The target is a TNase-like domain-containing protein from Chloroflexota, and the sequence used here may represent one domain of it.

Target sequence: MRLTIAITVFTALLVACSSDNSTATPTHSEPAIGPGPPQTVINCAGCPLVDVTRVIDGDTVDTSAGRVRFYGVDTPERGEACFSEATAATENLAGGQVRLEDGPRLTDNFSRRLAYVYDAAGNSIDVQLVAGGYARAWTQDGQHRDVLVTLERSARENEAGCLWG

Starting minibinder, 91 residues: MDEDELLAVIITLARIVLNRLTSSASPSQKKEIKELLAKVSSGDPGSEENVKEVINIAKKAAKTGKGSGEPERFLKVIESLYKKYKEKKKQ

The site combines a loop around V41 and I42 with helical surfaces bearing V127, Q128, A131 and the stretch from D146 to N158. Helix 1 of the binder lies against the loop and the hydrophobic target residues V127, V147 and L151, while helix 4 reaches the target's A131, Y134, S154 and E157. All structures and binding outcomes here are model predictions, and experiments might show otherwise. Each mutant is built on the running best, initially the starting design.

Carrying I16→L/R20→L, the binder is predicted to bind less well than the running best. In helix 1, I16 rests against the target's N123, V127 and Q128, and R20 grazes its L93 and Q128. The mutant cannot be placed reliably, so its contacts offer no explanation, and neither replacement can be singled out.

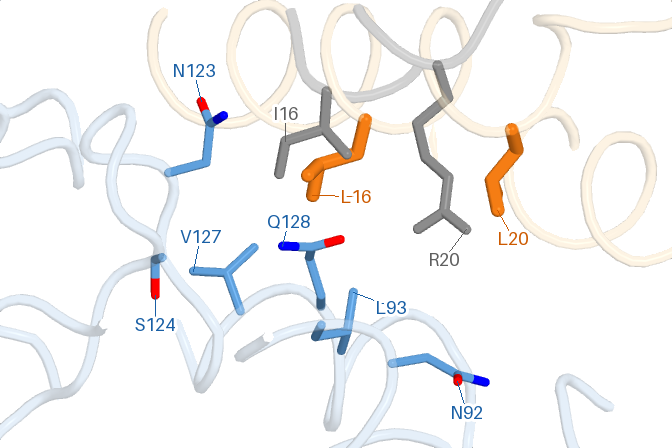
The I16→L/R20→L replacements near target L93, N123, V127 and Q128, with old side chains gray, new ones orange and target residues blue. Here and below, any dashes link polar atoms that lie close in one sampled model; the text counts only contacts that most of the models share.

The predicted outcome for R15→K/S80→A, set against the running best, is a loss. Binder R15, in helix 1, only brushes the target's N43 and N123, whereas S80, in helix 4, hydrogen-bonds to target N158. Alanine lacks the hydroxyl for that bond, a possible cost, but the mutant's pose is uncertain and the lysine may also contribute.

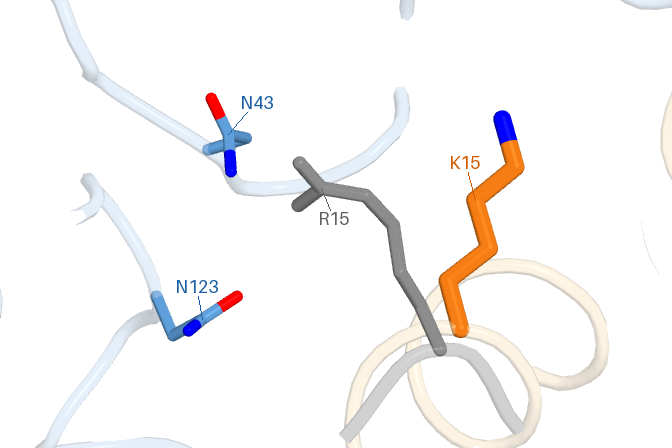
The R15→K replacement beside target N43 and N123.

With R20→L alone, the modelled binder is likely looser than the running best. Leucine keeps a marginal contact with target Q128 but none with L93, the binder shifts, and its I16 leaves target N123. This peripheral position may suit a polar side chain better than a hydrophobic one.

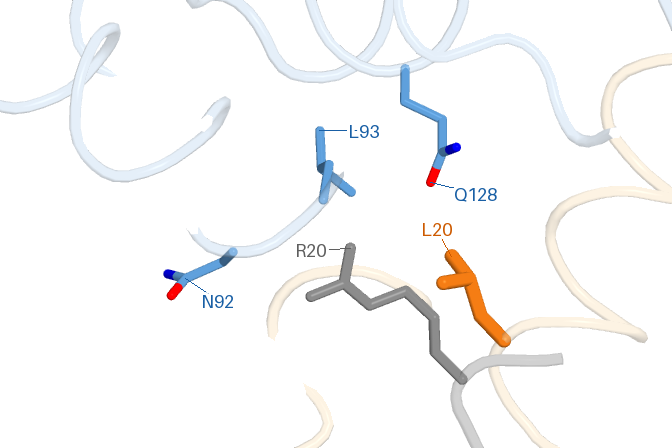
The R20→L replacement near target N92, L93 and Q128.

Carrying I11→K/F74→P, the binder is severely impaired in predicted binding relative to the running best. Beforehand, I11 in helix 1 covers target V41, and F74 in helix 4 lies on target Q128 and A131. No dependable pose emerges for the mutant. Lysine brings charge to a hydrophobic contact, and proline removes an aromatic ring and tends to break helices, so either could be responsible.

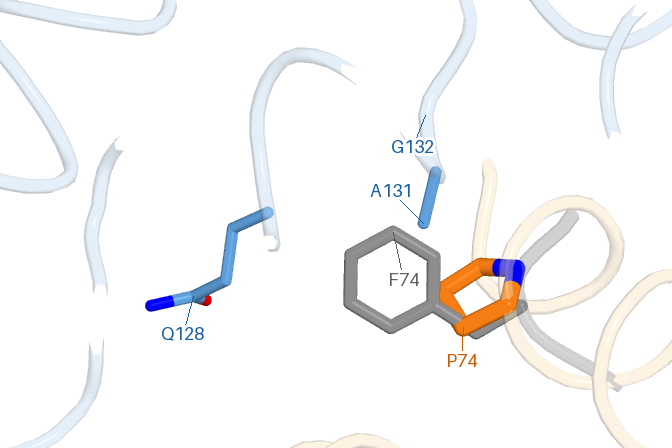
The F74→P replacement, laid onto the earlier design's pose, with target Q128, A131 and G132.

For V9→A, the computed outcome against the running best is a large gain. Valine in helix 1 touches the target's V147 and L151, while alanine touches only L151. The binder resettles, its L13 leaving target L151 and the backbone of its V77 forming a hydrogen bond to target S154. The smaller side chain plausibly lets both helices seat more favorably. This mutant becomes the running best.

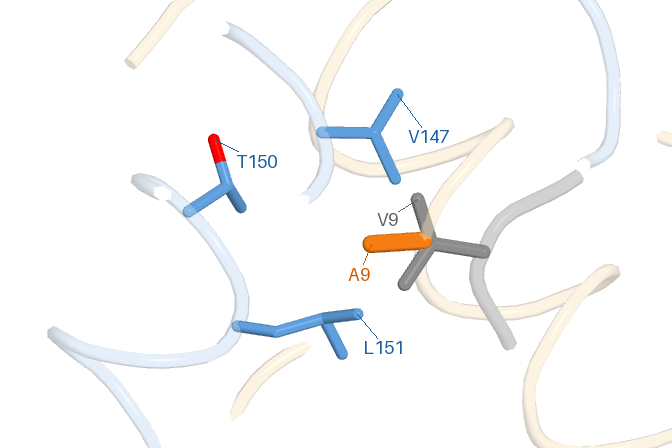
The V9→A replacement facing target V147, T150 and L151.

The A8→T mutant is predicted to be on par with the running best. Alanine in helix 1 contacts target T40. Threonine keeps that contact, reaches target V41 and V147, and hydrogen-bonds to the backbone of target Q39. The added contacts bring no evident benefit, perhaps because burying a hydroxyl has its own cost, and alanine stays.

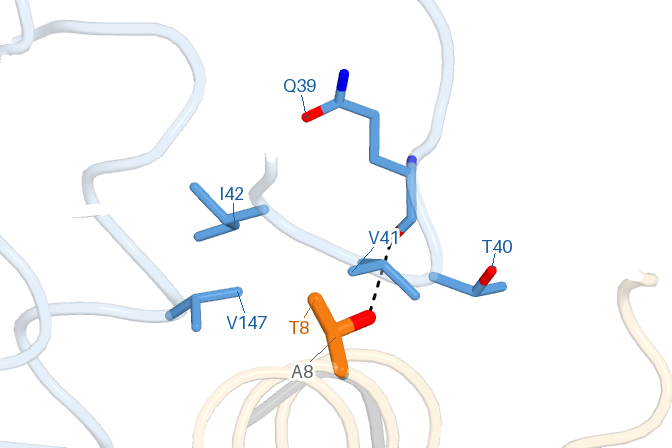
The A8→T replacement among target Q39, T40, V41 and V147.

Carrying G43→S, the binder is essentially unchanged from the running best in modelled binding. Neither residue at this binder loop position holds a contact with the target. Binder E5 and A8 newly touch target Q39, to no clear advantage, and the replacement is not kept.

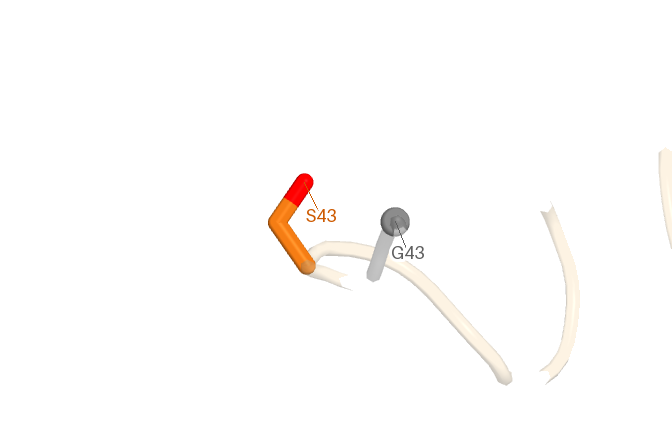
The G43→S replacement, with no target residue close enough to draw.

The predicted outcome for M1→Q/I11→L, compared with the running best, is a wash. The binder's terminal methionine rests on target T150, whereas glutamine finds no lasting partner in this mutant. Leucine only skims target V41, where isoleucine sits firmly, and in the shifted pose binder N19 parts from target N123. These losses do not explain the even result, and neither replacement is retained.

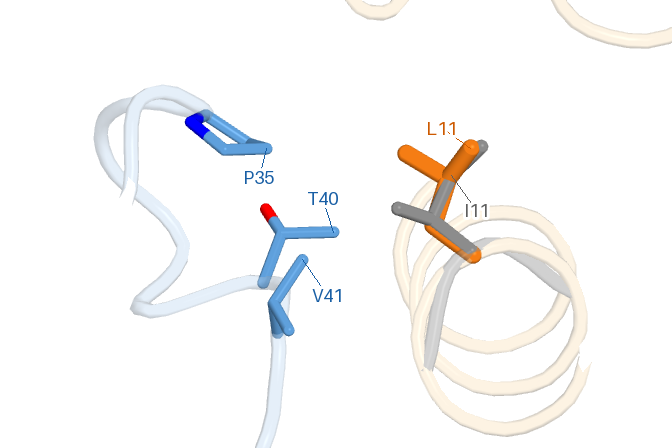
The I11→L replacement near target P35, T40 and V41.

With R20→Q, binding is expected to be about as tight as in the running best. In the current pose, binder R20 hydrogen-bonds to target Q128, and glutamine does the same. Together with the earlier leucine result, this suggests that polarity matters more here than positive charge. Arginine remains.

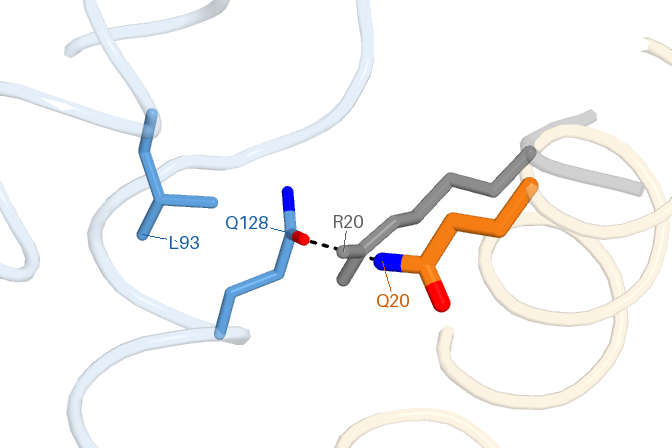
The R20→Q replacement beside target L93 and Q128.

Carrying S41→M/R73→I, the binder roughly matches the running best in predicted binding. Position 41, in helix 2, has no stable target contact either way. In helix 4, isoleucine keeps arginine's contact with target A160 but gives up target G132 and the hydrogen bond to Y134. New packing of binder R15 on target N43 and binder V77 on target S154 may compensate. The pair is not carried forward.

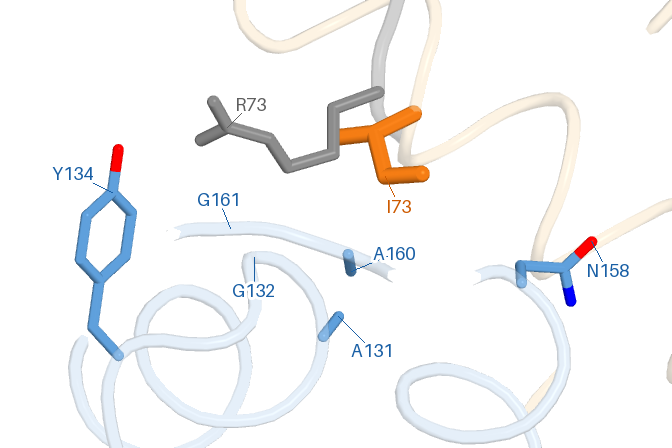
The R73→I replacement near target G132, Y134 and A160.

For E5→D, the computed outcome against the running best is neither gain nor loss. Both acids, in helix 1, lie against target D146, so shortening the side chain leaves like charges close together. Binder N19 loses touch with target N123, and the running best stands.

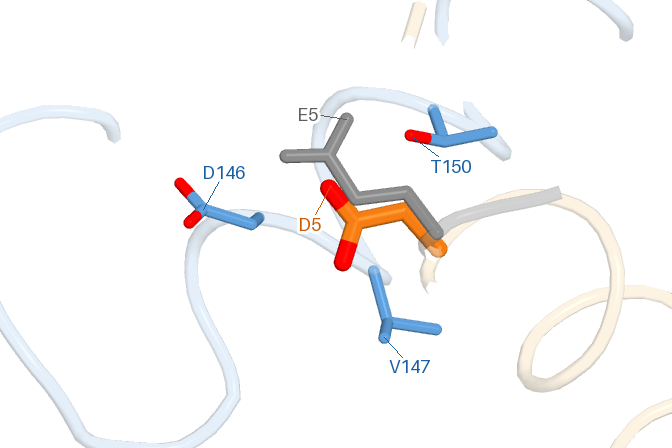
The E5→D replacement beside target D146, V147 and T150.

The V77→Y mutant is predicted to bind more loosely than the running best. In helix 4, valine's backbone hydrogen bond to target S154 gives way to tyrosine packing against target A131, N158 and A160. The binder moves: its L13 trades target A131 for L151, and its R73 loses target G132 and Y134. The bulky ring seems to win its own contacts at the expense of others.

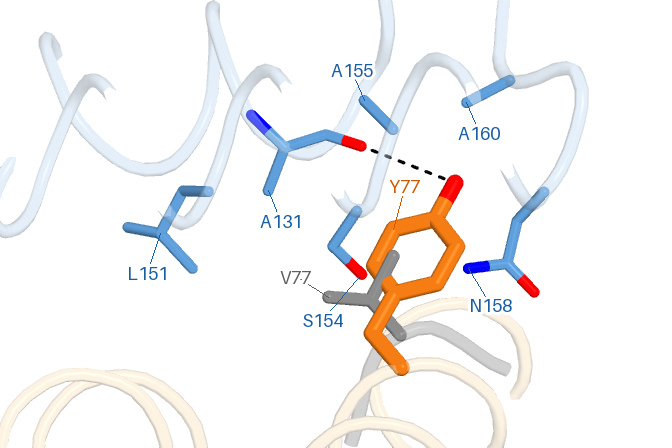
The V77→Y replacement among target A131, S154, N158 and A160.

Carrying M1→Q/E5→D, the binder improves on the running best in predicted binding. Glutamine preserves methionine's packing on target T150 and adds hydrogen bonds to target T150 and R153, while aspartate remains near target D146. The new bonds are a plausible source of the gain. However, E5→D alone and M1→Q alongside I11→L are both neutral, so the benefit may depend on the pairing. Both replacements enter the running best.

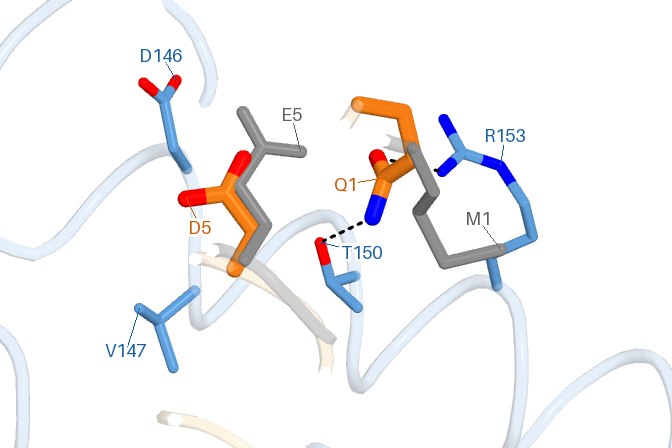
The M1→Q/E5→D replacements near target D146, T150 and R153.

The modelled outcome for R15→A/F74→Y, relative to the new running best, is a loss. Alanine gives up arginine's light touch on target V41 and N43. Tyrosine lies on target Q128 and A131 as phenylalanine does, yet binder E70 loses its hydrogen bond to target Y134. That bond may matter, although its loss cannot be assigned to either replacement.

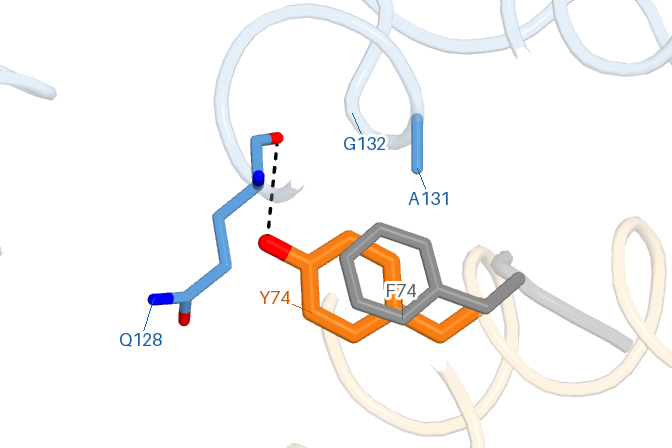
The F74→Y replacement against target Q128, A131 and G132.

With L13→F/E70→Q, the binder is predicted to be far looser than the running best. Phenylalanine in helix 1 adds target V127 to leucine's contact with A131. In helix 4, glutamine loses glutamate's packing and hydrogen bond with target Y134, and binder R73 disengages from target G132 and A160. Either crowding by the ring or removal of the charge could unsettle this end of helix 4.

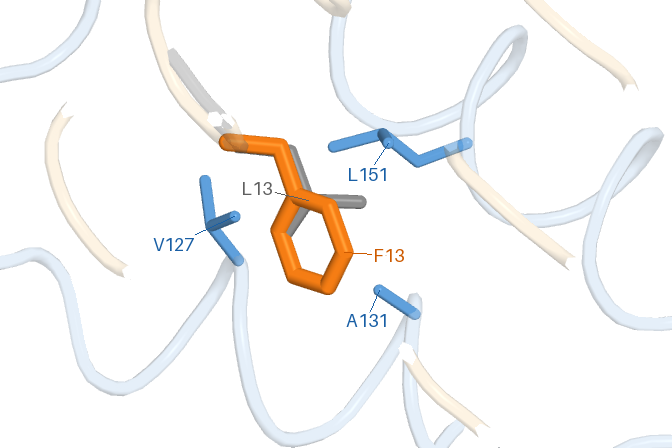
The L13→F replacement among target V127, A131 and L151.

The best design overall carries M1→Q/E5→D/V9→A. It is predicted to bind far better than the start, with a confidently modelled interface.

Final sequence: QDEDDLLAAIITLARIVLNRLTSSASPSQKKEIKELLAKVSSGDPGSEENVKEVINIAKKAAKTGKGSGEPERFLKVIESLYKKYKEKKKQ

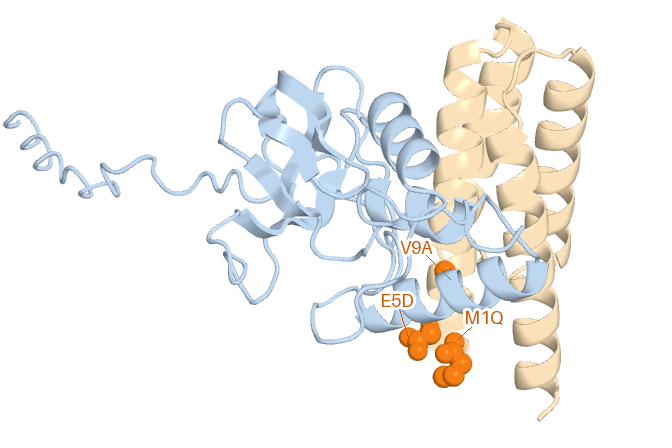
The final complex, with the target pale blue, the binder pale orange and the side chains of M1→Q/E5→D/V9→A as orange spheres.

The predictions favor a closely fitting helix 1, above all a small alanine at binder position 9 against target L151. Around it, the aliphatic binder residues I11, L13 and I16 cover target V41, A131 and V127, and binder T12 hydrogen-bonds to the backbone of target I42. Polar side chains suit the edges: arginine or glutamine at position 20 for target Q128, and glutamine at position 1, accompanied by aspartate at 5, for target T150 and R153.

On helix 4, the favored design keeps F74 on target Q128 and A131, a compact valine at 77, and E70 bonded to target Y134. Its S80 hydrogen-bonds to target N158 and its K84 forms a salt bridge with target E157, while its R73 appears more replaceable. The predictions argue against leucine at 20 and tyrosine at 77. On the weaker evidence of paired replacements, they also discourage charge at 11, extra bulk at 13, a neutral amide at 70 and proline at 74. At this site they appear to reward how both helices sit together more than added contact by any one side chain.